# Mutating a nanobody against a PqqD family protein

The starting design is a 118-residue nanobody that sits across strands and helices of a bacterial PqqD family protein.

Target: MKKSEVEKSKINLLDLIPVRNIKWEKKEDGLIILFKPKFEHAFFKKYVLPRLKKPYYKIKLDHVGSFTWELCDGSLRVKEVAKNLKDKFGEDVEPLYDRLALFLKSLEKTHLIFYKRQNK

Starting nanobody: QVQLVESGGGLVQPGGSLRLSCAASGFTIDLSRMTWVRQAPGKGPEWIAVILGPFATDRTDSTKGRFTISRDNAKNTLYLQMTSLKPEDTALYYCAKVDIRTDEIEYRGPGTQVTVSS

Its CDR2 runs along a target strand and places F55 among target V64, L100 and F103. In CDR1, D30 forms a salt bridge with target R99, while CDR3 reaches target S106 and K109. Numbering is sequential along each chain, with no antibody scheme.

Every structure, and every judgment that binding rises, falls or holds, comes from computation rather than measurement. Each step mutates the template, the best design so far. Mutations are always in the nanobody, and target residues are marked as such.

## Step 1

Problem: Is the target predicted to be bound less tightly after G53A?

Solution: Yes, less tightly. G53 in CDR2 has no steady contact, yet adding a methyl group leaves the nanobody without a reliable pose.

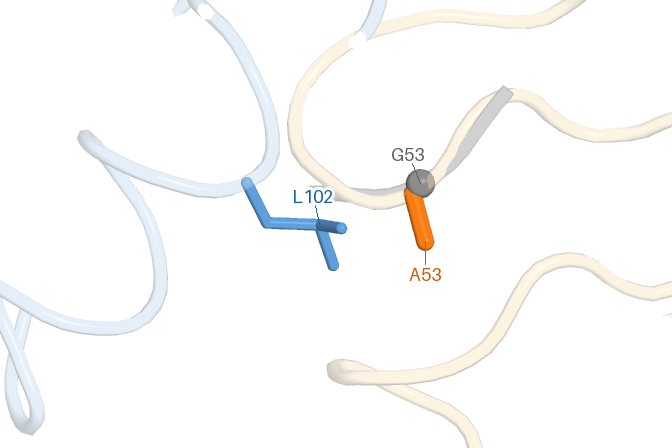
G53A beside target L102, with the old side chain gray, the new one orange and the target blue. Each close-up shows one of several predicted models, with close polar atoms joined by dashes; the text counts only contacts that most of the models share.

## Step 2

Problem: For predicted binding, is R101D an upgrade or a downgrade?

Solution: An upgrade, and the new template. This CDR3 position keeps its backbone hydrogen bond to target K109 and gains a salt bridge with target K105. A negative charge plausibly suits these lysines.

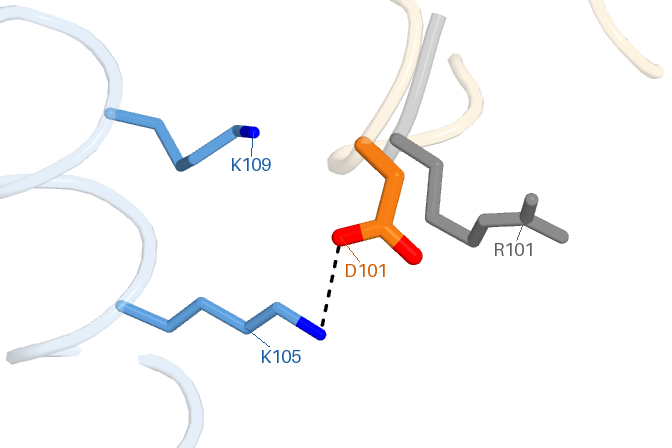
R101D with target K105 and K109.

## Step 3

Problem: Do P54M and I100H weaken or strengthen the modelled grip?

Solution: They weaken it greatly. In the template, P54 in CDR2 rests against target R99 and L102, and I100 in CDR3 against target K105 and S106. The variant cannot be placed confidently, and either mutation may be responsible.

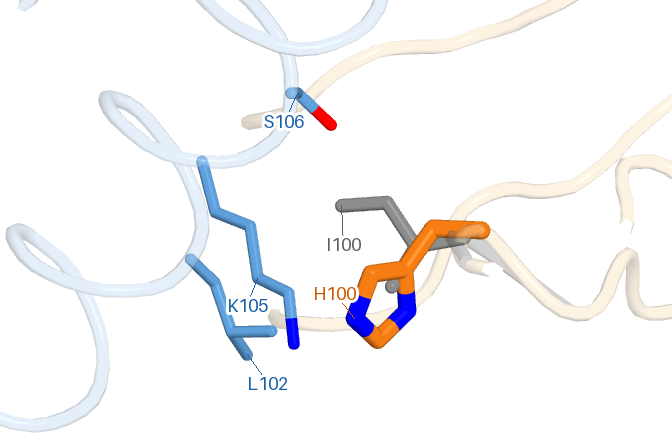
I100H laid onto the template's pose, near target L102, K105 and S106.

## Step 4

Problem: Do L52H and D101K confer improved predicted recognition?

Solution: No, recognition worsens, and the pose is uncertain. Histidine brings polarity where L52 in CDR2 touches target I59, and lysine reverses the charge paired with target K105. Either could hurt.

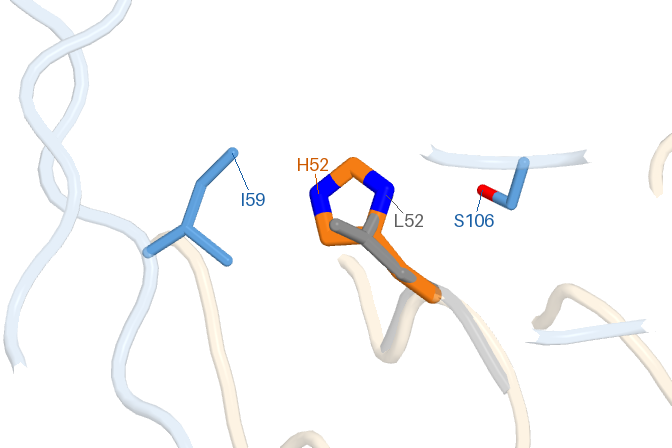
L52H with target I59 and S106.

## Step 5

Problem: Are A56F and D101R expected to make the nanobody bind better?

Solution: Yes, binding goes up, and both enter the template. A56 in CDR2 only grazes target K60 and L61, whereas phenylalanine nestles among target I59, L61, F103, S106 and L107. D101R gives up the salt bridge and restores the starting residue, so the advantage over the start belongs to F56, probably because it fills a largely hydrophobic hollow.

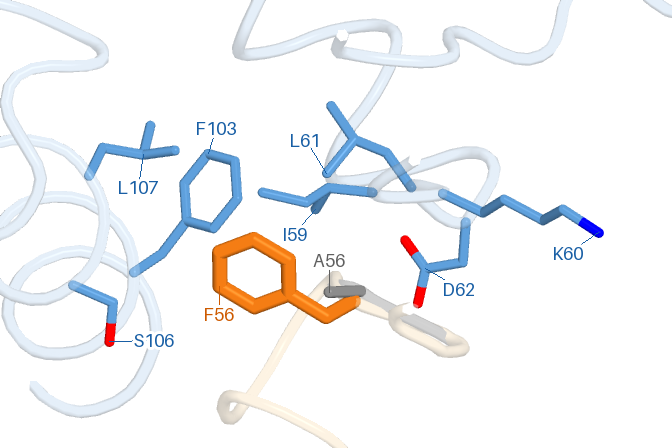
A56F among target I59, L61, F103, S106 and L107.

## Step 6

Problem: Does G53A with R101D represent an improvement in computed binding?

Solution: No, a large regression. A53 brushes target L102, F103 and S106. D101 regains the bridge to target K105, but framework T60 loses its backbone hydrogen bond with target K58.

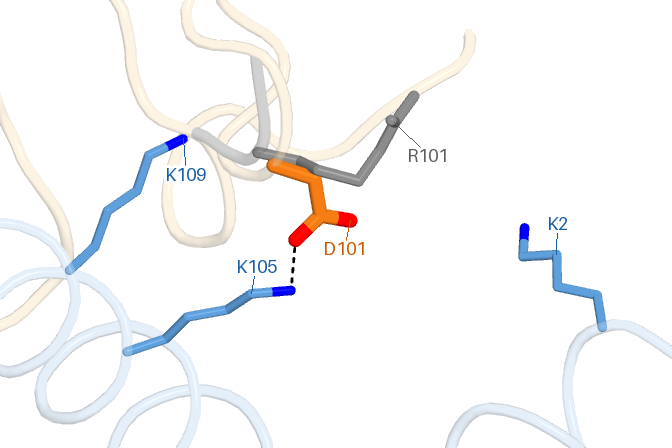
R101D with target K2, K105 and K109.

## Step 7

Problem: Is the target predicted to be held less tightly after R33G and F55W?

Solution: Yes, less tightly. Glycine removes a CDR1 hydrogen bond to target S106, and T60 loses its bond with target K58. Tryptophan keeps the contacts of F55 and adds target L85, while nanobody D103 picks up target F43. Extra contacts need not mean a better design.

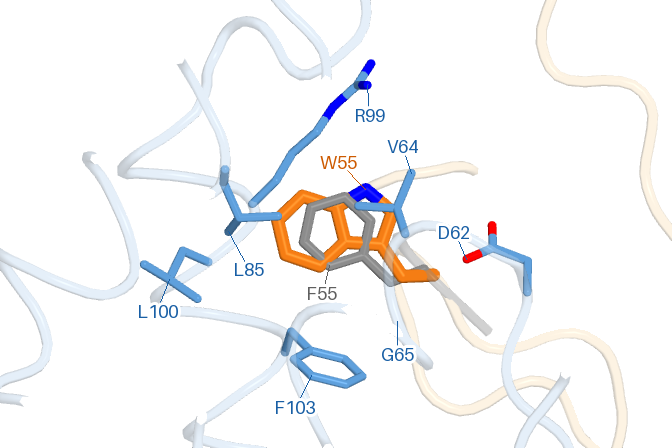
F55W among target V64, L85, L100 and F103.

## Step 8

Problem: On this template, is R101D alone a predicted upgrade or downgrade?

Solution: Neither; a sideways move, so R101 stays. The bridge to target K105 forms while the bond between T60 and target K58 disappears, perhaps cancelling out. A mutation's value can depend on the surrounding sequence.

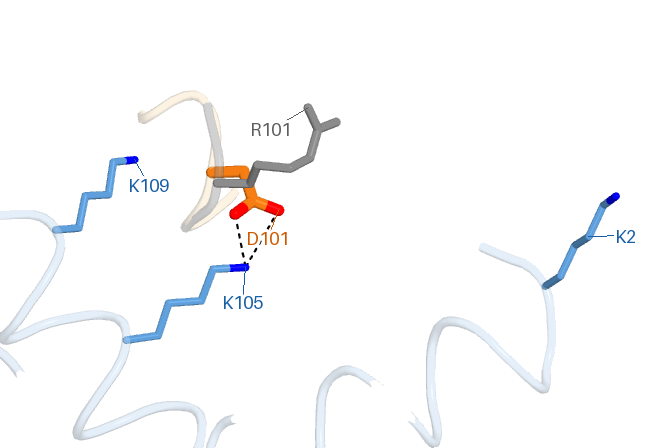
R101D near target K2, K105 and K109.

## Step 9

Problem: Do D30E and D58Y weaken or strengthen the computed grip?

Solution: They weaken it sharply, and no dependable pose emerges. Glutamate lengthens the acid paired with target R99. Tyrosine adds bulk in CDR2, where the backbone of D58 bonds with target K60. Their effects cannot be separated.

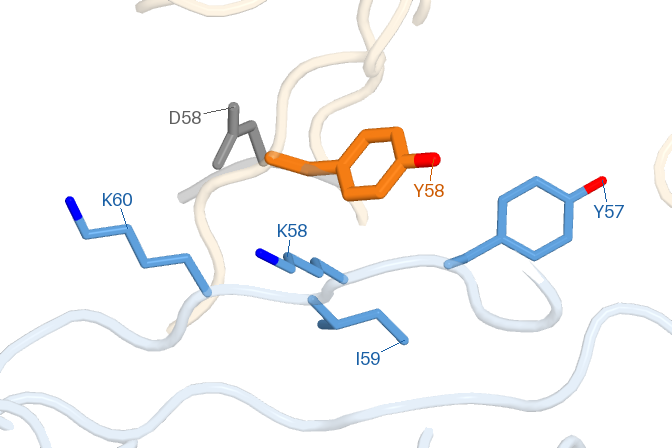
D58Y beside target Y57, K58, I59 and K60.

## Step 10

Problem: Does G53A alone improve this template's predicted recognition of the target?

Solution: No, recognition worsens greatly, with no trustworthy pose. Contacts do not explain this, since G53 has no steady partner. The loop may need glycine's small size or unusual backbone angles.

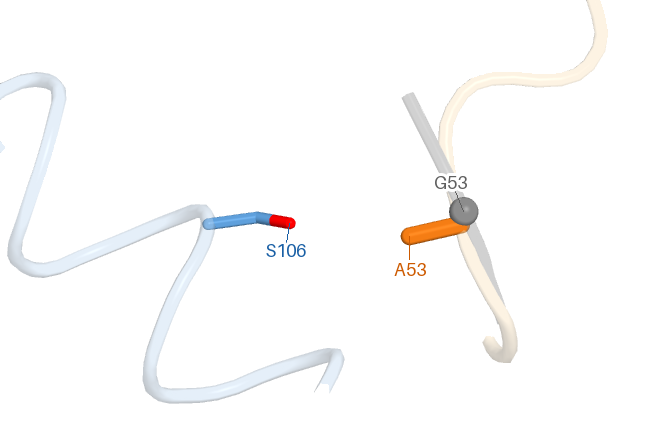
G53A near target S106.

## Step 11

Problem: Do F55E and T57A make the nanobody bind better in the model?

Solution: No, it binds far worse, and its placement is uncertain. Glutamate replaces a ring that lies among nonpolar side chains, where burying charge is likely costly. Alanine removes the CDR2 hydroxyl that bonds to the backbone of target K60.

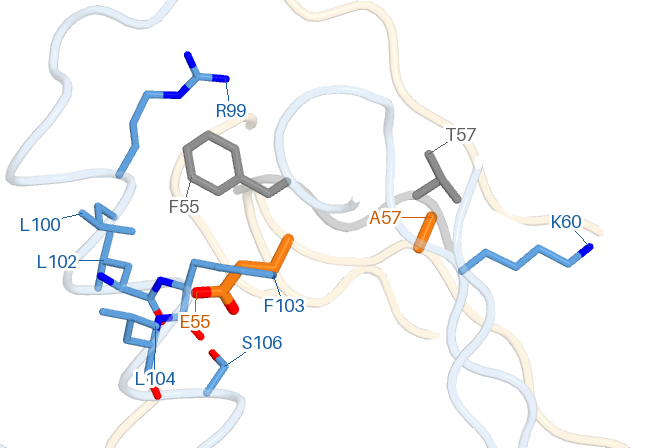
F55E and T57A laid onto the template's pose, near target K60, L100 and F103.

## Step 12

Problem: Does F55V with R59L represent a predicted improvement in binding?

Solution: No, a large regression, without a reliable pose. Valine may be too short to fill the site of F55, while leucine shortens the CDR2 side chain lying across target Y57 and I59.

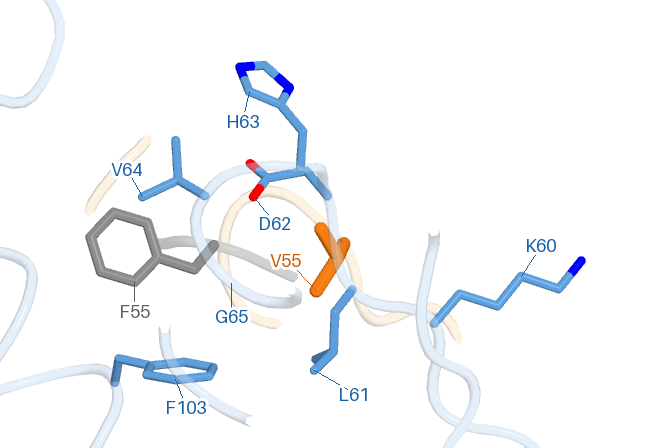
F55V laid onto the template's pose, near target D62, V64, G65 and F103.

## Step 13

Problem: Is the target expected to be bound less tightly after P54Q and T57I?

Solution: Yes, far less tightly. Glutamine removes proline's rigidity beside target R99 and L102, and isoleucine removes the hydroxyl that bonds to target K60. No convincing pose emerges, and neither mutation can be singled out.

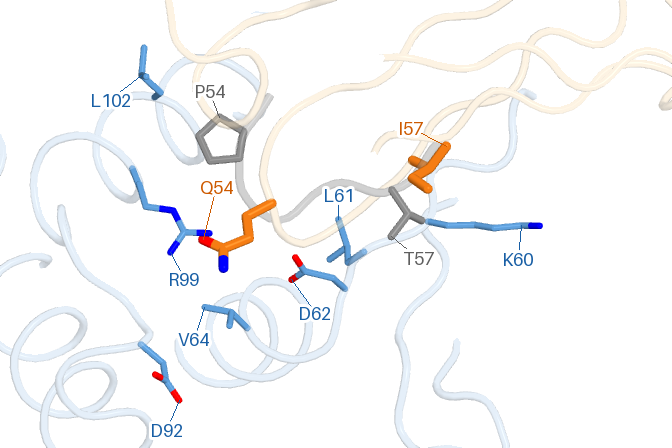
T57I and P54Q laid onto the template's pose, near target K60, D62, R99 and L102.

## Step 14

Problem: For modelled binding, is D30S with D58Y an upgrade or a downgrade?

Solution: A steep downgrade, with the pose in doubt. Serine cannot form a salt bridge with target R99. Tyrosine again sits where the backbone pairs with target K60, as in step 9, so either may contribute.

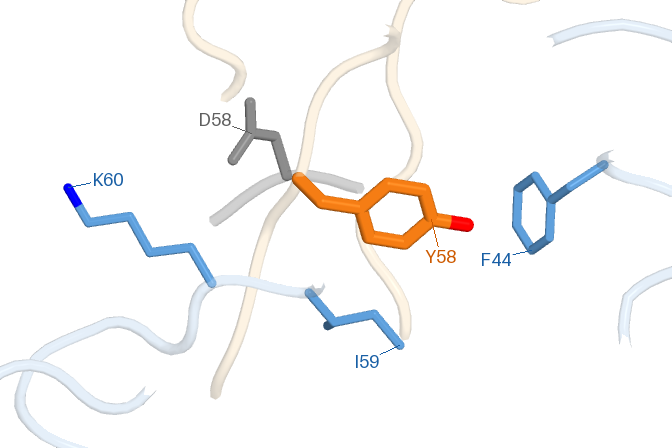
D58Y with target F44, I59 and K60.

## Step 15

Problem: Do T57I and R101H weaken or strengthen the predicted grip?

Solution: They strengthen it, and both join the template. I57 gives up threonine's side-chain hydrogen bond, keeps the backbone pairing and lies against target K60, L61 and D62. H101 keeps the backbone bond to target K109 and leans on target K105. Added packing at either site may explain the gain. Since I57 is tolerated here, P54Q looks the likelier problem in step 13.

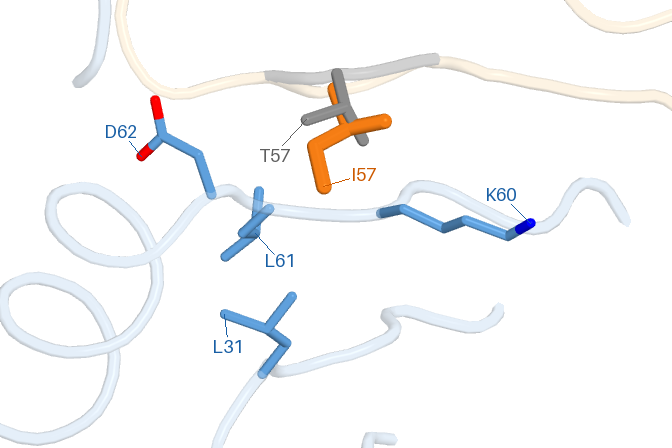
T57I with target L31, K60, L61 and D62.

## Step 16

Problem: Do P54W and I100H confer improved recognition in the model?

Solution: No, recognition worsens greatly. The nanobody adopts a different pose, with W54 taking over the site of F55 among target V64, L100 and F103. H100 merely grazes target K109, to which I100 makes a backbone hydrogen bond. The bulky tryptophan may pull the loop out of register.

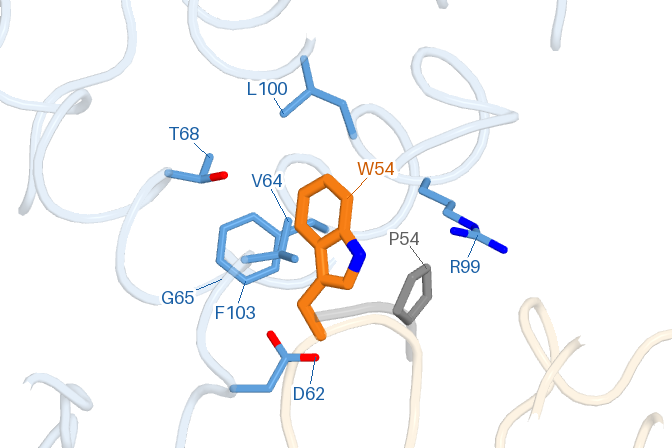
P54W among target D62, V64, T68, L100 and F103.

## Step 17

Problem: Are F56A and D58A predicted to make the nanobody bind better?

Solution: No, it binds far worse. A58 retains the backbone bond with target K60, but A56 contacts target D62 instead of the hydrophobic hollow. Nanobody F55, S62 and H101 also lose some packing, though D30 gains some. Step 5 suggests that the missing ring matters, but this pair does not isolate it.

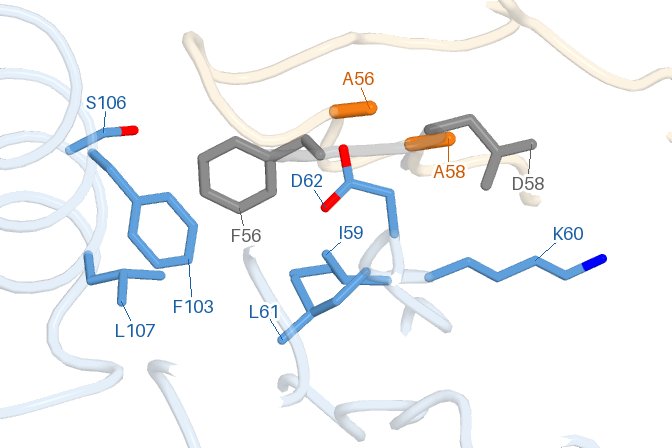
F56A and D58A with target I59, K60, D62, F103 and L107.

## Step 18

Problem: Does F55E with R59K represent an improvement in computed binding?

Solution: No, a large regression, with no settled pose. Lysine preserves the positive charge beside target Y57 and I59, so putting an acid into the nonpolar site of F55 seems the likelier cause.

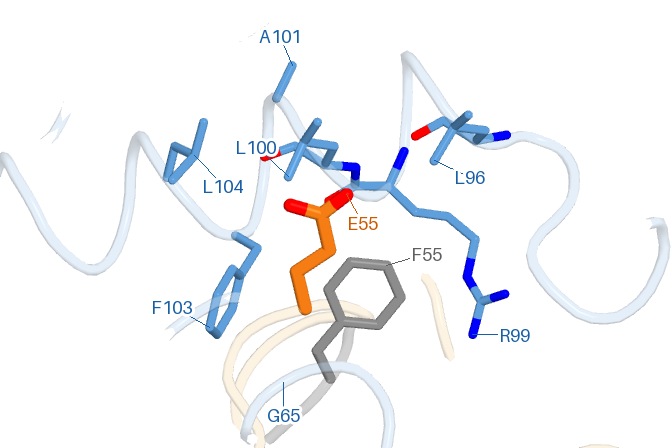
F55E laid onto the template's pose, near target G65, R99, L100 and F103.

## Step 19

Problem: Is the target predicted to be bound less tightly after D30L?

Solution: Yes, far less tightly. Leucine touches target R99 but cannot pair with its charge. Framework T60, D61 and S62 also lose contacts with target K58, K38 and K54, respectively, suggesting that the salt bridge helps orient the whole nanobody.

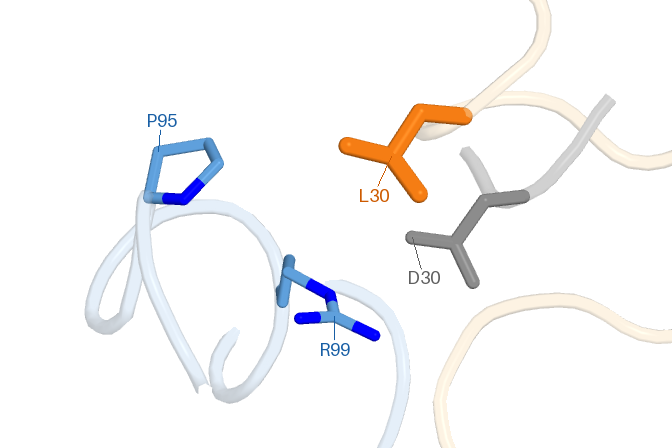
D30L with target P95 and R99.

## The best design and what the target favors

The best of the series is the step 15 template, carrying A56F, T57I and R101H. Its predicted binding is far better than the start's, and its interface is modelled with confidence.

Final nanobody: QVQLVESGGGLVQPGGSLRLSCAASGFTIDLSRMTWVRQAPGKGPEWIAVILGPFFIDRTDSTKGRFTISRDNAKNTLYLQMTSLKPEDTALYYCAKVDIHTDEIEYRGPGTQVTVSS

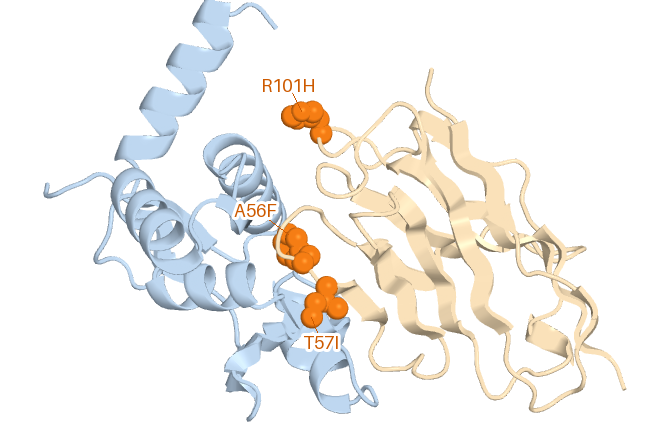
The final complex, with the target pale blue, the nanobody pale orange and side chains that differ from the start as orange spheres.

The predictions favor a hydrophobic core in CDR2, with F55 against target V64, L100 and F103, and F56 against target I59, L61, F103 and L107. Alongside, the backbones of nanobody residues 57, 58, 60 and 62 pair with the target strand from Y56 to K60, and isoleucine suits position 57. At the edge, they favor aspartate at 30, facing target R99. Position 101 is more forgiving, as arginine, aspartate and histidine all keep its backbone bond to target K109.

The predictions disfavor alanine in place of G53 and leucine in place of D30. Every variant that replaces P54 or F55 also fares worse, although always with a second mutation, so the safest reading is to keep the glycine, proline and two phenylalanines at positions 53 to 56.